# Fitting a minibinder to a Streptomyces winged helix-turn-helix domain

This site mixes greasy side chains with threonines, histidines and charged groups, spread over helices, strands and loops. A binder has to cover the nonpolar patches while satisfying the polar atoms between them. The target is a winged helix-turn-helix domain-containing protein from an unclassified Streptomyces, and the binder is an 87-residue miniprotein.

Target sequence: MGRTRAAVLHAIATHPGCNTAELAAVLGIGPSGASQHATVLRQAGLVTTLRHRNSAVHTPTSTGLSLLMLHN

Starting design: MKEAVKEAFKIMDEIMKFLKEKGAPKKLRGLERLKRIFVDNEKDPKVLSKLIRAADAFALLFAEKYEEYSKLFKELAKVLEKLKKLQ

Modelled complex:
Amino acid sequence: MGRTRAAVLHAIATHPGCNTAELAAVLGIGPSGASQHATVLRQAGLVTTLRHRNSAVHTPTSTGLSLLMLHN
Amino acid sequence: MKEAVKEAFKIMDEIMKFLKEKGAPKKLRGLERLKRIFVDNEKDPKVLSKLIRAADAFALLFAEKYEEYSKLFKELAKVLEKLKKLQ
């Protein structure tokens, strides 16, 4: 897993239930970039995204956390 | 059905109480959102499946340092699975 994907996954794991704007703030990037990263992780099965009040709420999957633990 | 929903709320409240004691406001906000999603979607098996996956992930995340917290998430996942089967 690349360093950028690992950093984004770590941010979601440490801020579970964050929306895309909060993820962007944690990463220090724009909302569009954060959304793209979250989509890549969701498509790879590393993050689950739930919709709530017209926003996306992100949580890690067990697979995502296992990959983070292997790269520690 | 009603008993499983009440049990899930109880477990979620115990987890949030623990987070308040640890002073983790960003994690608490995230869990409050997930509880709201559960309240709004408790009869939707697709949403329950996503919440179960989240609970399993958190049990894994906290297993090493926070065993009692990890156990609460494992219990939550089991209750949500029971609720999903009752649908």

Every structure and binding verdict here comes from computation rather than experiment. Each mutant is built on the best design so far, the current lead, and its substitutions are numbered along the binder.

## 1. K26S

The predicted affinity conferred by K26S exceeds that of the starting design. Lys26, in the binder's second helix, rests against target His15, whereas serine only grazes Thr14, His15 and Pro16. A long, flexible cation may cost more here than its packing repays. K26S is carried forward.

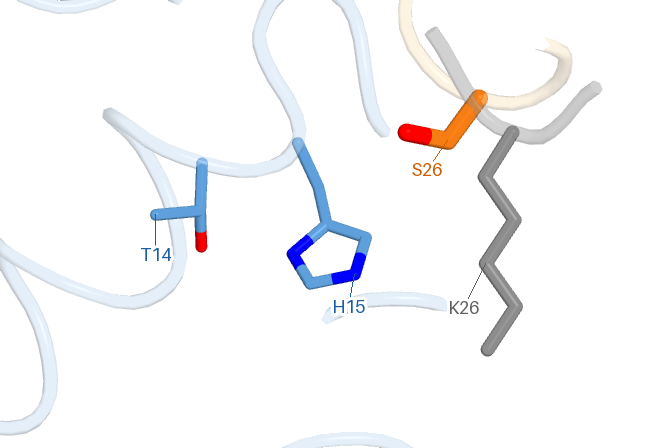
K26S beside target Thr14 and His15, with the old side chain gray, the new one orange and target residues blue. The close-ups each come from a single predicted structure, whose polar contacts are dashed; the text counts only contacts that most of the models share.

## 2. I37S and A57G

It seems from the modelling that this variant binds far less strongly than the current lead. No reliable pose emerges. In the lead, Ile37 covers target Leu50, His52 and Val57, while Ala57, in the third helix, meets target Thr61. Losing isoleucine's nonpolar bulk is a plausible cause, but the two substitutions are not separated.

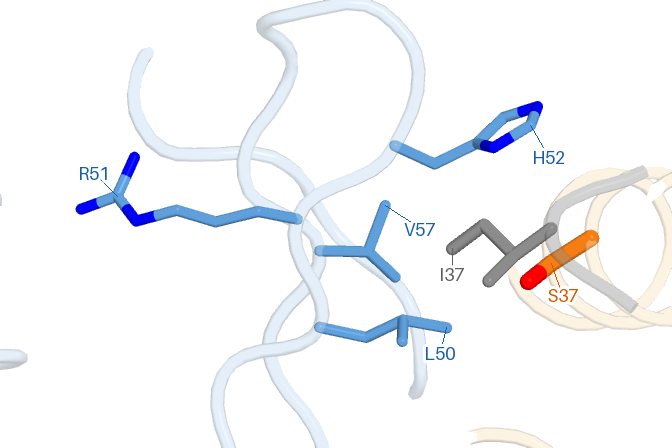
I37S with target Leu50, Arg51, His52 and Val57.

## 3. K50E

Relative to the current lead, K50E is predicted to strongly disfavor complex formation. Binder Lys50, in the third helix, lies across target Thr48 and Leu50 and hydrogen-bonds to the Thr49 backbone. Glutamate keeps the Leu50 contact and bonds to Thr48 instead. This shorter, oppositely charged side chain apparently suits the strand poorly.

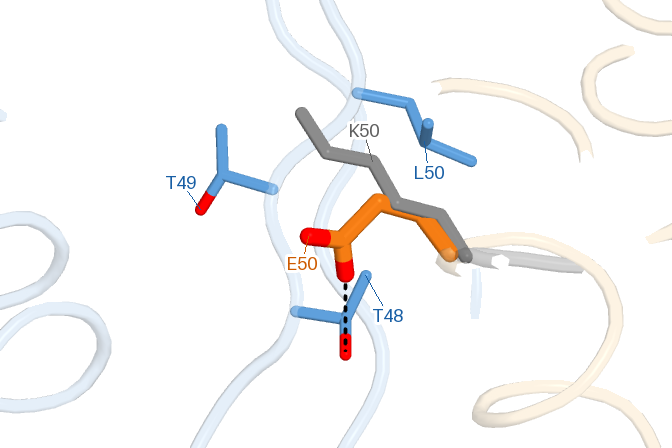
K50E with target Thr48, Thr49 and Leu50.

## 4. L61A

Against the target, the L61A form is predicted to perform worse than the current lead. Binder Leu61 packs against Leu65 on a target helix. Alanine meets Ala13 instead, and neighboring binder Leu60 loses target Ser62. A methyl group probably leaves this nonpolar patch underfilled.

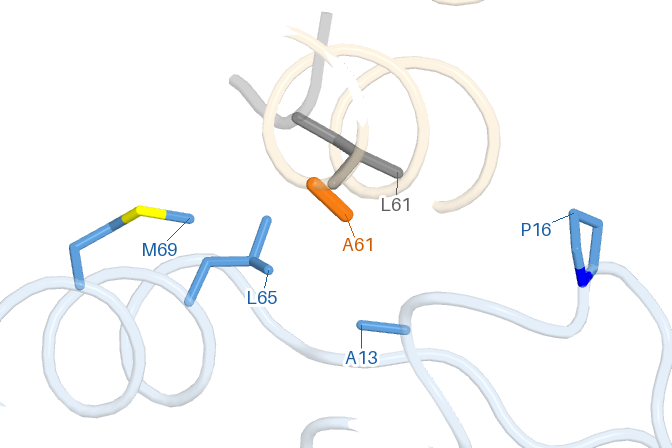
L61A with target Ala13, Pro16, Leu65 and Met69.

## 5. S49A and A57G

With S49A and A57G in place, predicted binding is stronger than for the current lead. Binder position 49 has no lasting target contact as either residue. Gly57 trades alanine's packing on target Thr61 for a light brush with Pro60, Thr61, Ser62 and Leu65, and binder Asp40 gains a hydrogen bond to target His52.

Neither substitution can take sole credit, and both are carried forward. Glycine's acceptability here does point to I37S as the likelier problem in mutant 2.

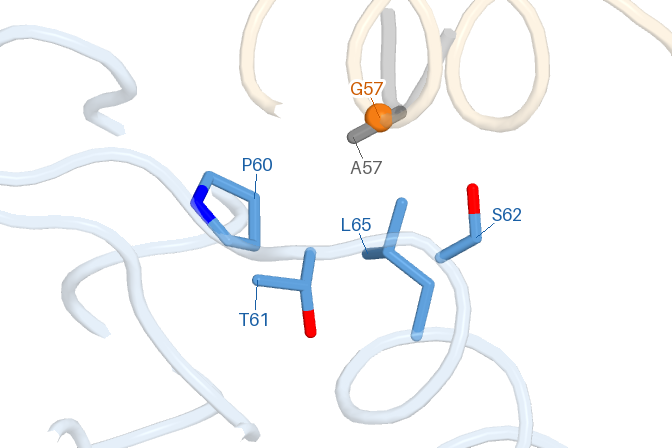
A57G with target Pro60, Thr61, Ser62 and Leu65.

## 6. R33V

The predicted interaction between the target and the R33V variant suffers badly, and no dependable pose is found. Arg33, in the binder's second helix, forms a salt bridge with target Glu22, hydrogen-bonds to the Gly17 backbone and leans on Val57. Valine has neither the reach nor the polar groups for that job.

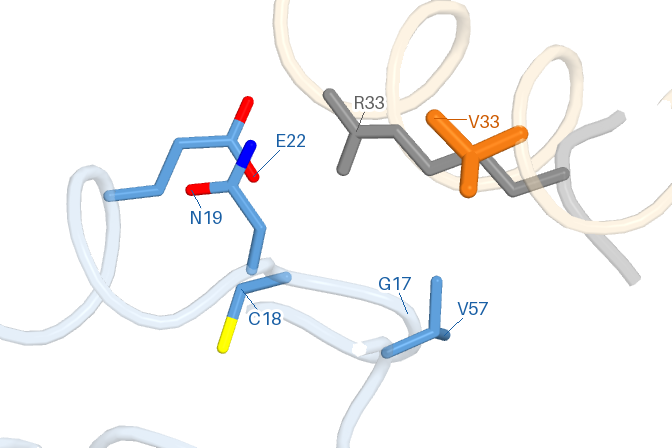
R33V with target Gly17, Cys18, Asn19, Glu22 and Val57.

## 7. K50H and L60H

The computed affinity conferred by K50H with L60H falls far below the current lead's. Binder His50 still covers the target strand, but hydrogen-bonds to Thr59 instead of the Thr49 backbone. Binder Leu60 spans target Ser62, Leu65 and Met69, whereas His60 keeps only Met69. Either polar ring could be responsible.

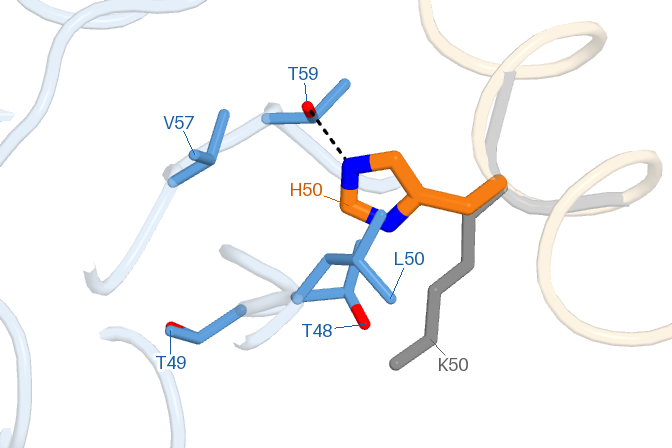
K50H with target Thr48, Thr49, Leu50, Val57 and Thr59, the old binder overlaid on the new pose.

## 8. L51A

The L51A variant seems, by prediction, to bind much less strongly than the current lead. Binder Leu51 sits against target Leu50, which alanine scarcely reaches. Binder Leu34 also loses target Thr59, and Lys50 loses its backbone hydrogen bond, suggesting that this leucine pair helps seat the binder.

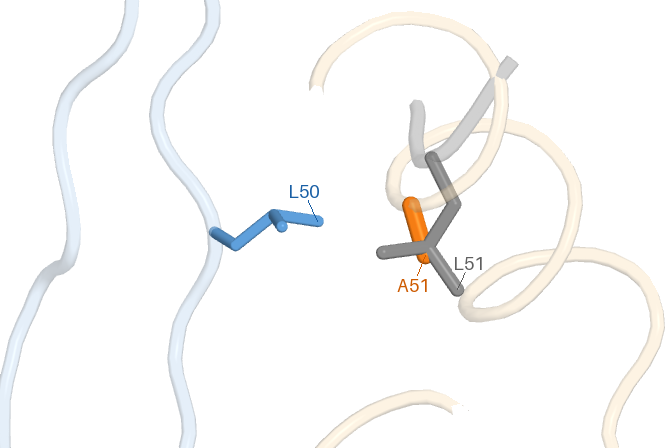
L51A with target Leu50.

## 9. L61I

Relative to the current lead, L61I is expected to sharply disfavor complex formation. Binder Leu61 now bridges target Pro16 and Leu65. Isoleucine keeps Leu65 but exchanges Pro16 for Ala13, and binder Leu34 again leaves target Thr59. Since the two side chains are isomers, shape probably matters here as well as the bulk that alanine lacks.

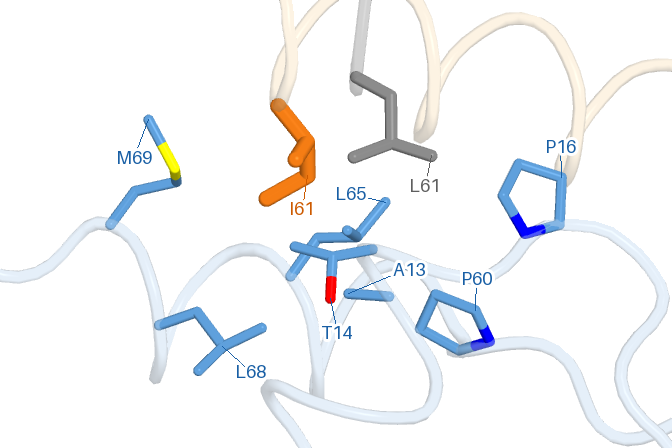
L61I with target Ala13, Thr14, Pro16, Pro60, Leu65, Leu68 and Met69.

## 10. R33V and E64I

Against the target, this form performs far worse in the model than the current lead, with no trustworthy pose. Binder Glu64 has no stable target contact to lose. Removing Arg33's links to target Gly17 and Glu22 has this effect alone, so E64I offers no evident rescue.

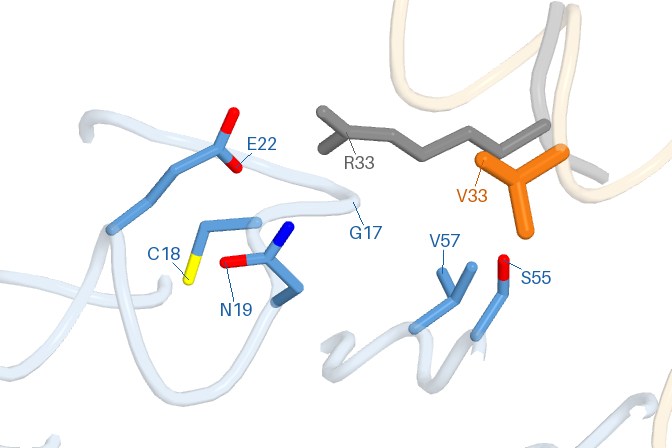
R33V with target Gly17, Cys18, Asn19, Glu22, Ser55 and Val57.

## 11. K27Q

With K27Q in place, modelled binding is much weaker than for the current lead. Lys27, in the binder's second helix, packs on Pro16 in a target loop. Glutamine moves to His15 and hydrogen-bonds to the Thr14 backbone, while binder Leu34, Ile37 and Leu51 lose contacts on the target strands. The new bond seems to come with poorer seating overall.

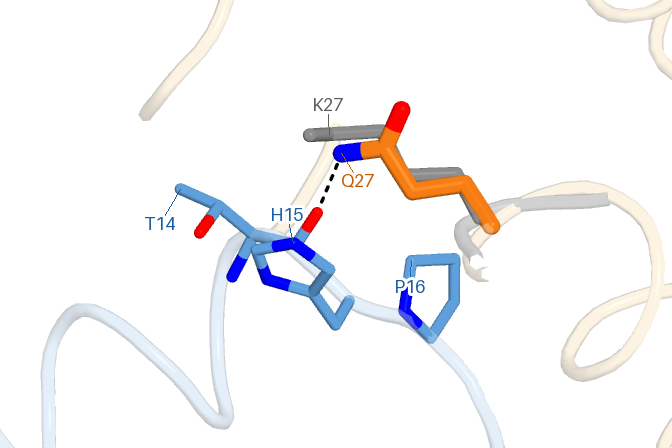
K27Q with target Thr14, His15 and Pro16, the old binder overlaid on the new pose.

## 12. K50M

The computed interaction between the target and the K50M variant suffers heavily. Methionine keeps lysine's packing on target Thr48 and Leu50 and adds Thr59, but cannot donate the hydrogen bond to Thr49. Binder Leu51 also loses target Leu50. A long, greasy chain appears insufficient without the amine.

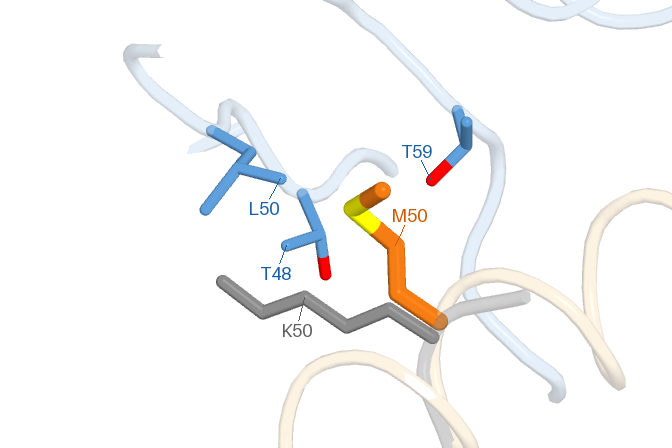
K50M with target Thr48, Leu50 and Thr59, the old binder overlaid on the new pose.

## 13. N41D and K50E

The predicted affinity conferred by N41D with K50E trails that of the current lead. Asn41, in a binder loop, has no regular partner, and aspartate only skims target His52. Glu50 again bonds to target Thr48 instead of Thr49. The setback is milder than in mutant 3, but the lead has changed since, so N41D cannot be credited.

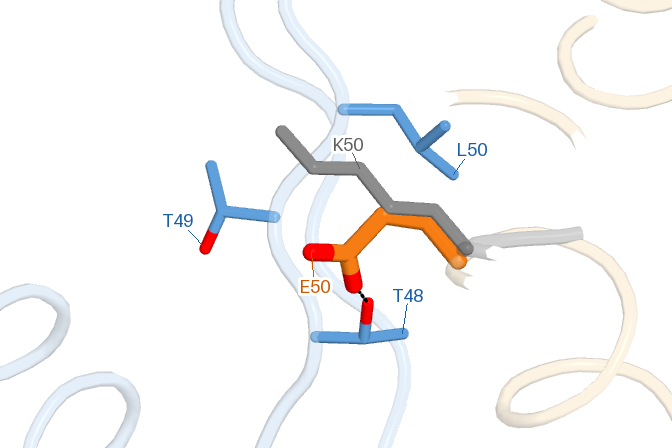
K50E with target Thr48, Thr49 and Leu50.

## 14. L60M

It seems that the L60M variant binds more strongly in the model than the current lead. Methionine retains leucine's contacts with target Ser62, Leu65 and Met69 and extends to Ser66. Its longer, unbranched chain probably follows this helix surface more closely. L60M is carried forward.

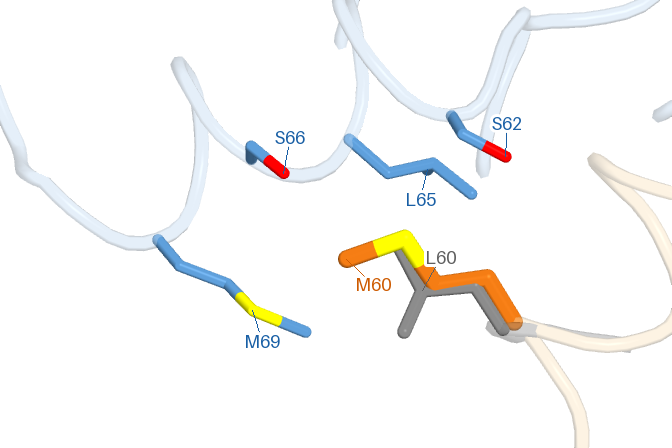
L60M with target Ser62, Leu65, Ser66 and Met69.

## 15. R33V

Relative to the current lead, R33V is again predicted to strongly disfavor complex formation. This time a pose emerges, with valine against target His52 and Val57 but detached from Gly17 and Glu22. Binder Arg29 picks up a salt bridge to Glu22, apparently without compensating, and binder Asp40 loses its bridge to target Arg53.

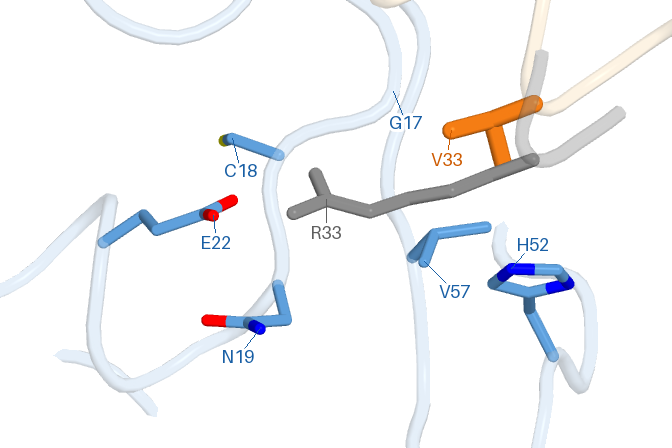
R33V with target Gly17, Cys18, Asn19, Glu22, His52 and Val57.

## 16. K65N

Against the target, the K65N form is expected to perform worse than the current lead. Neither residue at this third-helix position holds a target contact. The salt bridge from binder Asp40 to target Arg53 disappears, but the contacts do not reveal why.

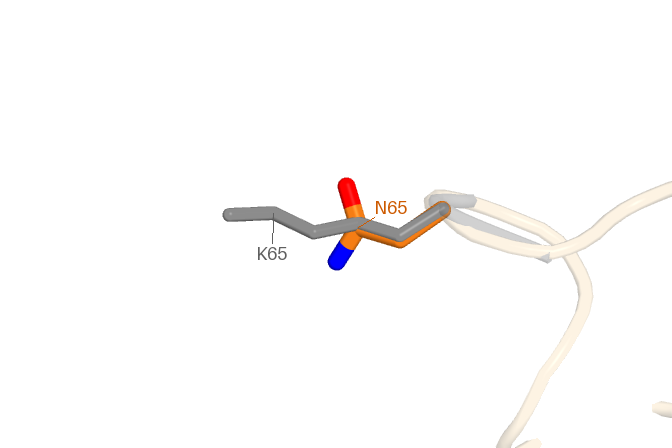
K65N, with no target residue near enough to draw.

## What this target wants

The best design is mutant 14, carrying K26S, S49A, A57G and L60M. Its modelled interface is confident, and its predicted binding is far better than the starting design's.

Final design: MKEAVKEAFKIMDEIMKFLKEKGAPSKLRGLERLKRIFVDNEKDPKVLAKLIRAADGFAMLFAEKYEEYSKLFKELAKVLEKLKKLQ

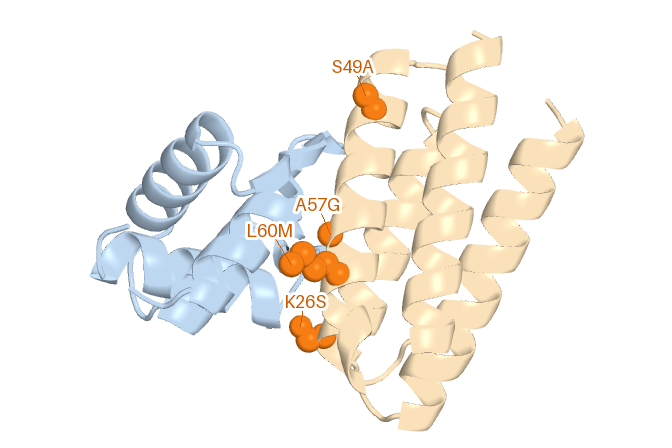
The final complex, with the target pale blue, the binder pale orange and changed side chains as orange spheres.

The predictions favor a long cationic hydrogen-bond donor at binder position 33, with arginine reaching target Glu22 and the Gly17 backbone. They also favor lysines at binder positions 27 and 50, lying against target Pro16 and the Thr48 strand respectively. Lys50's backbone hydrogen bond is absent from the final model, so that bond may not fully explain the preference.

For nonpolar packing, they favor binder Leu51, and probably Ile37, over target Leu50, with Met60 and Leu61 along the helix bearing target Leu65. Binder Leu34 on target Thr59 and binder Asp40 beside target His52 and Arg53 also contribute contacts, though neither is tested directly. Small residues suit binder positions 26 and 57.

The predictions argue against trimming the hydrophobic anchors, putting isoleucine at binder position 61, or neutralizing or reversing the charges at 27, 33 and 50. A new hydrogen bond is no bargain when the surrounding packing slips.